The binder studied here, a nanobody, covered a helical face of a thioesterase from Pseudomonadota, along with the neighbouring strands and loops. That surface mixed charged side chains with small hydrophobic patches. No binding was measured; every structure and outcome below came from a computational prediction.

Target sequence: MAAEVFIQRFLVAPGDIDELGHVNNIVYLRYAQEMAIAHWRSRALPEMVDAYVWVVTRHEVDYRAQLELGDEVEVRTWVDEAPRGPSWIRFVEVYKAGADKPSAQIKSNWVLLDAQTRRMKRVPPEMAARFMIDQNAG

Starting nanobody: QVQLQESGGGLVQPGGSLRLSCAASGSTISIYMMGWYRQAPGKQRELVAAIFISGNTFYADSVKGRFTISRDNAKNTVYLQMNSLKPEDTAVYYCTAWHFGSSKDYWGQGTQVTVSS

The predicted pose of the binder on its target:
């Protein structure tokens, strides 16, 4: 089993740009969170979406290159090979289209909570499996 | 609480187009991430498209290039433009609204799309 790589492409929008003409550093975290939400909703069963929420406890970001208005970006995300209790690490890489190295690399720790009580919940193995590639889907 | 009502479904030939509308009431959609799910008979519901508060969009691979989600905050309405329809797009389509970190999604009652010759 290998982690599914979830990929989206879009253009850098005017609202993403700071006064220096480059994508604001905080915006990379918004890309990361939107990608995480989309990936979660693309794979989780409806009852899991109803029963659980994810909150982030830590972001680590490496800013490697700048992005500008109108750049086409490809954002890639995947989860670590296994959660640890309620925690699961997610990776996000932001590429300018055609680049062989990312403009930003993001590592985030996410924690699973019961949606109603907000208590931490261990990540169920059947939930985690949904974010992995089944190499034998015959 | 937001209430959602889909419209625009129907029977269409392969290669045809439909535009689904999702009218919201009770709250403004500008504070929600909005999406479309679909469910074919005997299948699990799947996320088809989403539009975030930021305006960024997501599409499932099976519909990229054919479907477009958009929102009109002034009309409190979300749209799904579906072009180049295929029989495998046949499903009940549901409009949804949610917040980041929220325990509660809001759902419409669904609208049937049938693609058949």
């Amino acid at each position: 089993m290998a982690a599914e790589v979830f990929i989206q492409r879009f253009l850098v929008a005017p609202g993403d740009i700071d006064e220096l003409g480059h994508v604001n550093n905080i915006v990379y975290l918004r890309y990361a969170q939107e990608m995480a939400i989309a990936h979660w909703r693309s794979r989780a069963l409806p009852e899991m979406v109803d029963a659980y929420v994810w909150v982030v406890t830590r972001h680590e970001v490496d800013y490697r290159a700048q992005l500008e208005l109108g750049d086409e970006v490809e954002v890639r995300t995947w989860v670590d090979e296994a959660p640890r209790g309620p925690s699961w690490i997610r990776f996000v890489e932001v590429y300018k289209a055609g680049a062989d190295k990312p403009s930003a690399q993001i590592k985030s720790n996410w924690v699973l909570l019961d949606a109603q009580t907000r208590r931490m919940k261990r990540v169920p193995p059947e939930m985690a499996a949904r974010f992995m590639i089944d190499q034998n889907a015959g | 609480q937001v209430q959602l009502q889909e419209s625009g479904g129907g029977l269409v030939q392969p290669g045809g187009s439909l535009r689904l509308s999702c009218a919201a009431s009770g709250s403004t959609i500008s504070i929600y991430m909005m999406g479309w799910y679909r469910q074919a008979p005997g299948k699990q519901r799947e996320l088809v498209a989403a539009i975030f508060i930021s305006g960024n969009t997501f599409y499932a691979d099976s519909v990229k290039g054919r479907f477009t989600i958009s929102r009109d905050n002034a009309k409190n309405t979300v749209y799904l433009q579906m072009n180049s329809l295929k029989p495998e797009d046949t499903a009940v389509y549901y409009c949804t609204a949610w917040h980041f970190g929220s325990s509660k999604d809001y759902w419409g009652q669904g609208t049937q799309v049938t693609v058949s010759s």

Residues are numbered sequentially along each chain, without an antibody numbering scheme. At the start, the binder's CDR2 lay against target R30, E34, I37 and A38, while CDR3 reached target I37, R41, W110 and A115. Each mutant was built on the best design up to that point, called the working design, and compared with it.

## Mutant 1: S102Y

Carrying S102Y in CDR3, the binder was predicted to bind less well than the starting design. The serine had only grazed target V53, whereas the tyrosine rested on target V55. Framework Q44 gained contacts with target P46 and E47, and framework R45 formed a salt bridge with target D50.

CDR2, however, loosened. Binder F52 left target I37, S54 stopped packing against target R30, and N56 lost its hydrogen bond to target E34. These losses may have outweighed the gains, and the edit was dropped.

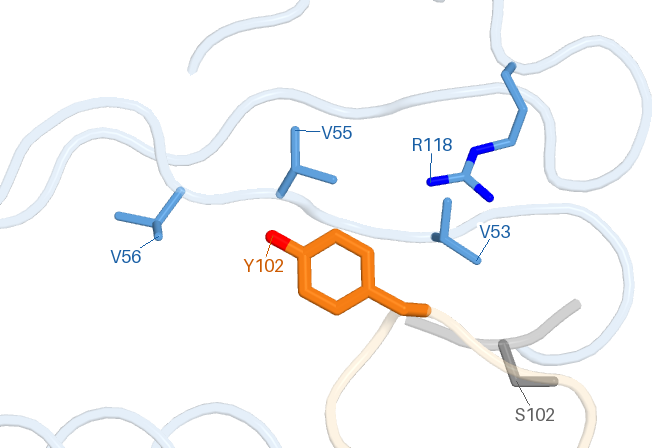
S102Y beside target V53, V55, V56 and R118, with the old side chain in gray, the new one in orange and target residues in blue. Each close-up shows one of several predicted models, with close polar atoms joined by dashes; the text goes by what most predictions agree on, which may be fewer bonds.

## Mutant 2: Y59R+D105E

Swapping in Y59R+D105E was expected to leave a much weaker binder. In CDR2, Y59 had brushed target Q8. In CDR3, D105 had formed a salt bridge with target R41 while lying near the like charge of target D50.

The mutant could not be placed reliably on the target. Glutamate keeps the charge of aspartate but reaches one carbon further, which may have upset that balance, although the new arginine could equally have been responsible. Neither edit was kept.

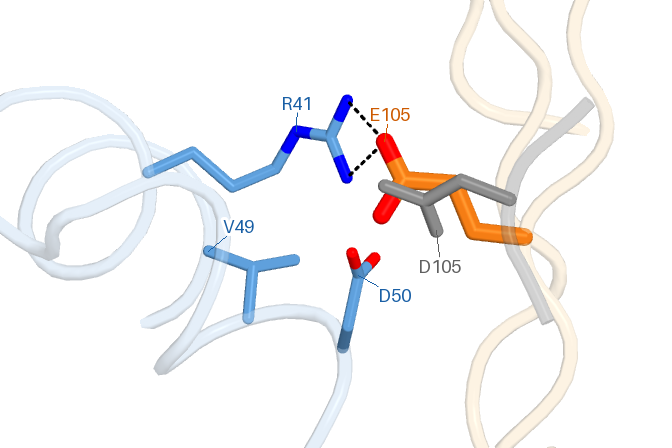
D105E with target R41, V49 and D50.

## Mutant 3: T57S

If T57S were made, the prediction ran, binding would probably be improved. Threonine and serine at this CDR2 position both made only glancing contact with target Q8, and framework R45 lost its packing against target P46, so the contacts did not explain the gain. Removing threonine's methyl branch may have let the loop settle more easily. This mutant became the working design.

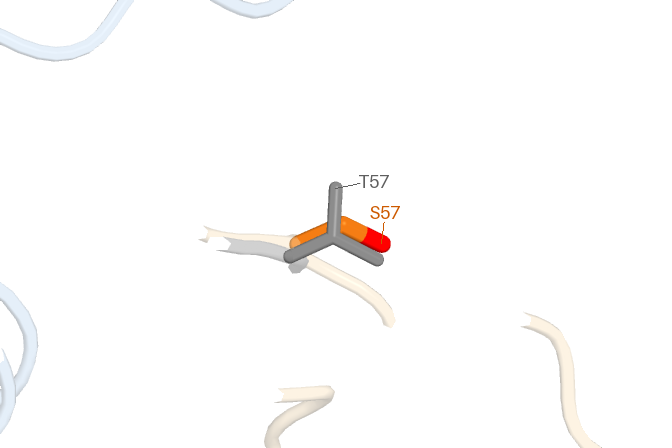
T57S, with no target residue near enough to be drawn.

## Mutant 4: H99D

For H99D, the model expected binding to fall sharply. This CDR3 histidine had no persistent contact with the target, yet aspartate left the complex without a dependable pose. No direct contact accounted for this; the added negative charge may have altered the shape of the loop. H99 stayed.

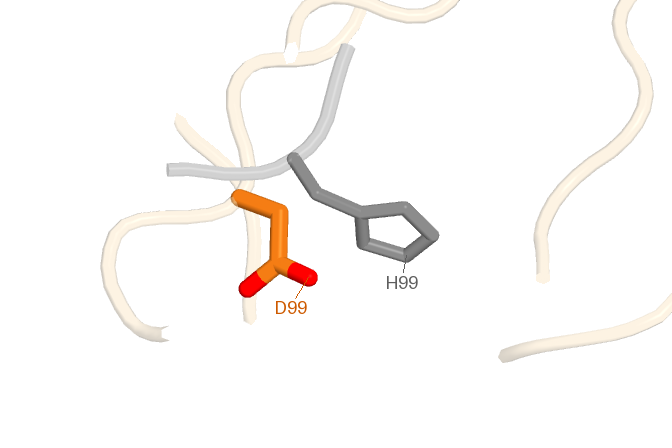
H99D, with no target residue within drawing range.

## Mutant 5: S57I

Modelling S57I suggested far poorer binding. The serine had scarcely reached target Q8, and with isoleucine no convincing complex emerged. Serine had now outperformed both threonine and isoleucine, which branch at the beta carbon, so this position seemed to favor a small, unbranched side chain. S57 was retained.

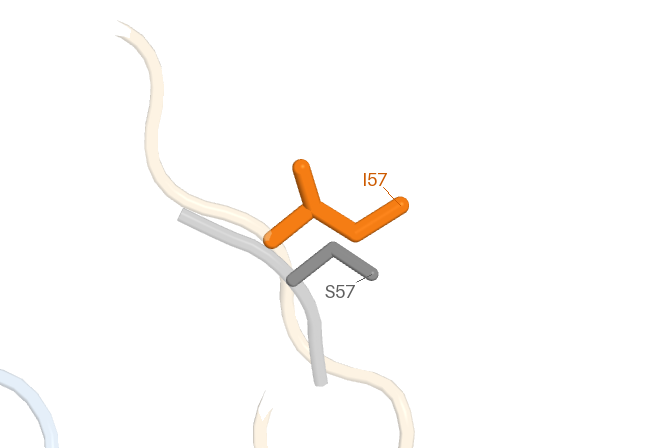
S57I, with no target residue close enough to show.

## Mutant 6: N56H+Y59L

Carrying N56H+Y59L, the binder was predicted to be severely impaired. Both edits lay in CDR2. N56 had packed against target F10 and hydrogen-bonded to target E34; histidine kept only the packing. The backbone of Y59 had hydrogen-bonded to target Q8, while leucine made no lasting contact.

Binder F52, S54 and K64 also lost contacts with target I37, R30 and I7, respectively, although framework R45 gained a salt bridge to target D50. As in mutant 1, a loosened CDR2 accompanied the decline. The two edits could not be judged separately, and both were discarded.

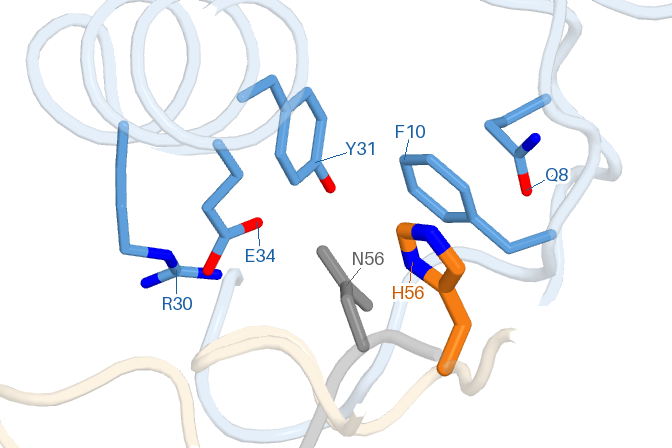
N56H among target Q8, F10, R30, Y31 and E34.

## Mutant 7: I29S+F100E

Swapping in I29S+F100E was expected to give a stronger binder. Position 29, in CDR1, made no steady contact with either side chain. In CDR3, F100 had lain against target Q33, I37 and W110, whereas glutamate merely skimmed target Q33.

Other residues gained packing: binder W98 on target I37, M33 on target R41, and R45 on target P46. Removing the phenyl ring perhaps allowed its neighbours to seat better, though neither edit could be credited alone. Both entered the working design.

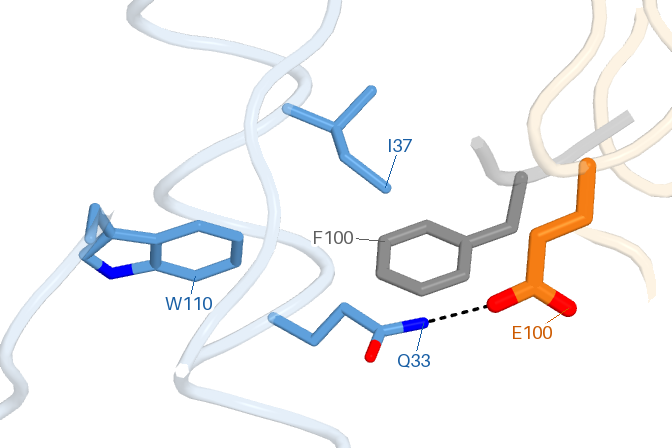
F100E with target Q33, I37 and W110.

## Mutant 8: F52Y

If F52Y were made, binding would probably be badly compromised, according to the model. This CDR2 phenylalanine had packed against target E34 and I37, and the tyrosine version had no trustworthy pose. The only addition was a hydroxyl, which needs both room and a hydrogen-bonding partner. A snug site on the helix may not have supplied them. F52 was kept.

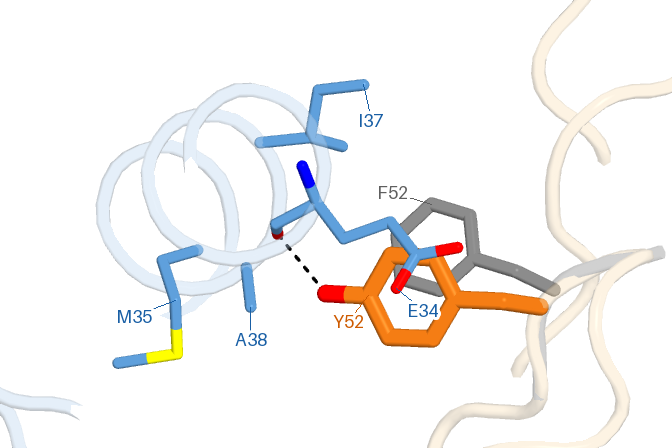
F52Y with target E34, M35, I37 and A38.

## Mutant 9: M33E+S103H

For M33E+S103H, the model expected a steep fall in binding. M33 in CDR1 had rested on target R41, and S103 in CDR3 on target A115. The mutant's placement was too uncertain to assign new contacts.

A glutamate near an arginine might look attractive, but it replaces nonpolar packing with a charge that is costly to bury. Histidine might also have crowded the space that serine occupied. Either could explain the result, and neither was carried forward.

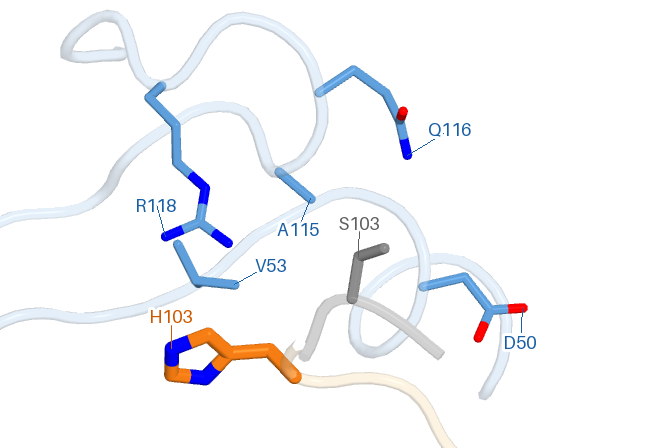
S103H, laid onto the earlier design's pose, with target D50, V53, A115, Q116 and R118.

## Mutant 10: F52Y+S54A

Modelling F52Y+S54A pointed to much poorer binding. In CDR2, F52 had contacted target E34 and I37, while S54 had packed against target R30 and hydrogen-bonded to target E34. No reliable pose remained. Since F52Y alone had done the same, this pair showed only that S54A did not rescue it. The working design was unchanged.

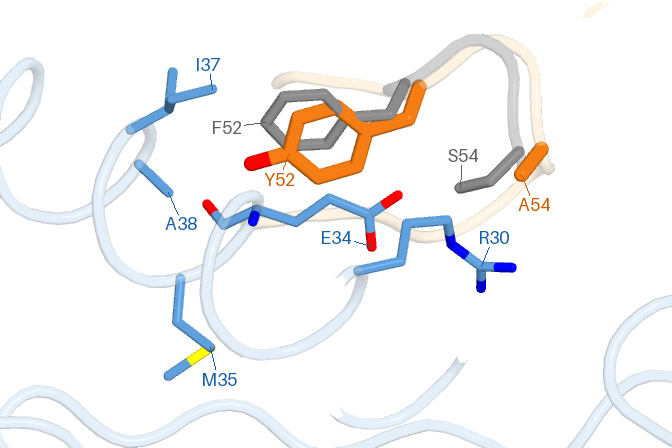
F52Y+S54A, laid onto the earlier design's pose, with target R30, E34, M35, I37 and A38.

## Mutant 11: Y59S+S102Y

Carrying Y59S+S102Y, the binder was predicted to bind better. Position 59 lost its backbone hydrogen bond to target Q8. At position 102, where serine had hardly touched target V53, tyrosine packed against target V53, V55, L113 and R118. A broad ring suits such a patch of aliphatic side chains edged by arginine.

Binder Y32 gained packing on target I37, and F58 shifted from target Q8 to R41. Framework R45 and L47 released target P46 and R41, respectively.

S102Y had been unfavorable in mutant 1, where it packed only on target V55. Its value therefore seemed to depend on context, whether Y59S or the edits accepted in between. Both edits joined the working design.

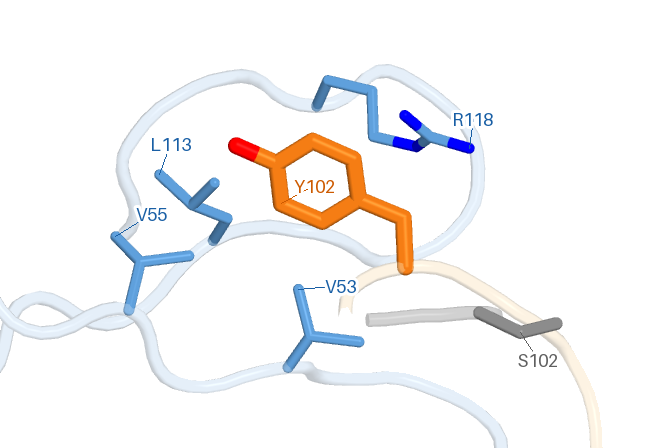
S102Y, with the old binder laid onto the new pose, beside target V53, V55, L113 and R118.

## Mutant 12: S54A

Swapping in S54A was expected to leave a far weaker binder. The serine had packed against target R30 and hydrogen-bonded to target E34, and with alanine the model found no secure pose. Because this edit removed only a hydroxyl, that hydrogen bond was probably an important anchor for CDR2. S54 stayed.

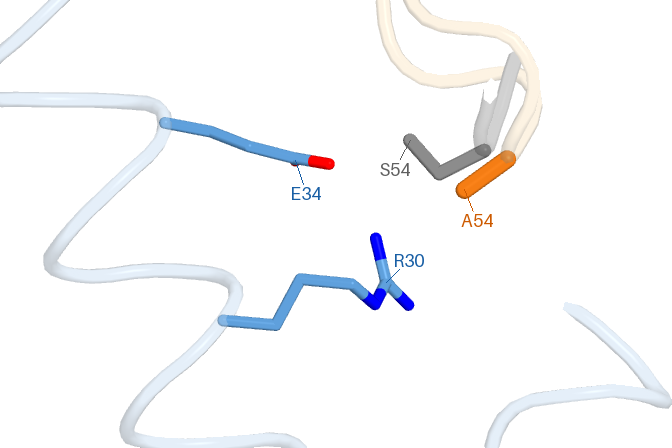
S54A with target R30 and E34.

## Mutant 13: M33F+K104L

If M33F+K104L were made, predicted binding would probably be greatly compromised. In CDR1, phenylalanine kept methionine's contact with target R41 and added target I37. In CDR3, lysine had grazed target Q116, whereas leucine packed on target A115. Binder R45 regained target P46, and the backbone of Y102 hydrogen-bonded to target R118.

These gains did not explain the decline, a reminder that more contact need not mean a better fit. Both edits were set aside.

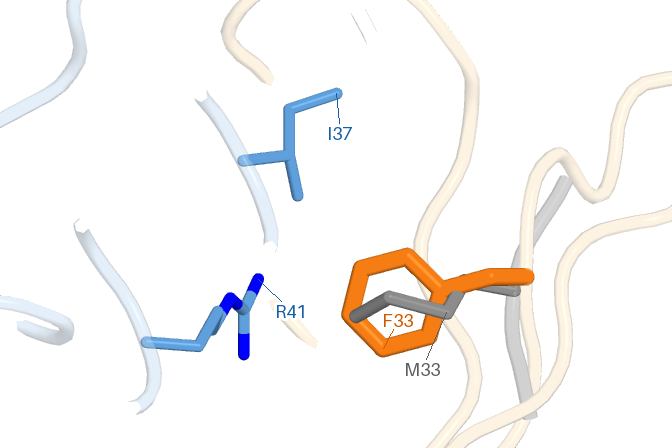
M33F with target I37 and R41.

## Mutant 14: F58W+G101R

For F58W+G101R, the model expected binding to drop a long way. In CDR2, F58 had rested on target A38 and R41; tryptophan spread over target F6, Q8, A38 and S42 instead. In CDR3, G101 had brushed target V53, while arginine found no steady partner.

Framework L47 regained target R41, but binder Y102 lost target V53, L113 and R118. Either the larger ring or the loss of a flexible glycine could have pulled that tyrosine from its patch. Neither edit was kept.

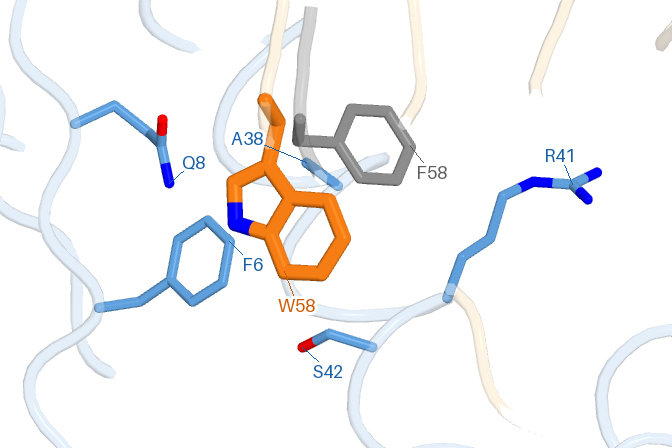
F58W with target F6, Q8, A38, R41 and S42.

## Mutant 15: N56Y+S57T

Modelling N56Y+S57T suggested far poorer binding. In CDR2, N56 had hydrogen-bonded to target E34, and S57 had lightly touched target Q8. The mutant had no credible pose. Threonine had still allowed a pose in the starting design, so the bulky tyrosine was the likelier cause, though it was never tested alone. Both edits were rejected.

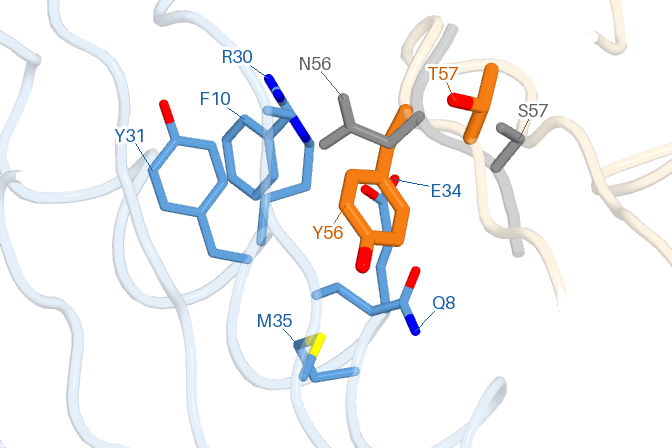
N56Y+S57T with target Q8, F10, R30, Y31, E34 and M35.

## What the target wanted

The best design overall was mutant 11, carrying I29S+T57S+Y59S+F100E+S102Y. It was predicted to bind far better than the starting nanobody, with a confidently modelled interface.

Final nanobody: QVQLQESGGGLVQPGGSLRLSCAASGSTSSIYMMGWYRQAPGKQRELVAAIFISGNSFSADSVKGRFTISRDNAKNTVYLQMNSLKPEDTAVYYCTAWHEGYSKDYWGQGTQVTVSS

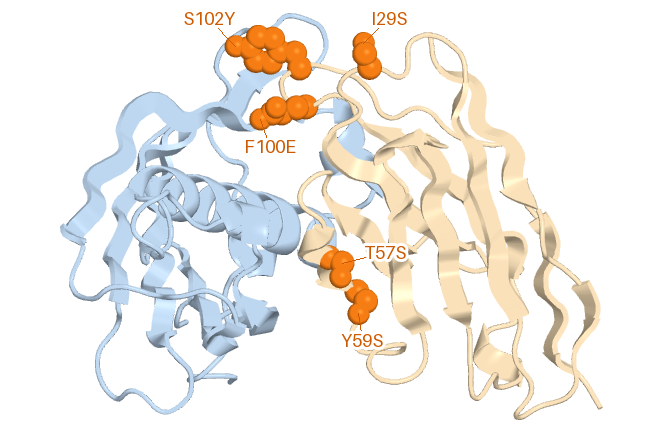
The whole final complex, with the target in pale blue, the binder in pale orange and side chains that differ from the start as orange spheres.

The predictions favored compact hydrogen-bonding side chains facing target E34, supplied by binder S54 and N56. Around them they favored aromatic and nonpolar packing: binder Y32, F52 and W98 on target I37, F58 on target A38 and R41, and M33 on target R41. Binder D105 supplied a salt bridge to that same arginine. Binder Y102 covered target V53, V55, L113 and R118, but belonged to an improved design only alongside the other accepted edits.

The clearest things to avoid in the binder, according to the predictions, were adding a hydroxyl at 52, removing one at 54, branching at 57 and aspartate at 99. Rings at 56, replacements for M33, tryptophan at 58 and glutamate at 105 also fared poorly, but were tested only in pairs. Overall, the predictions favored keeping CDR2 seated on the target helix while CDR3 extended onto the adjoining hydrophobic patch.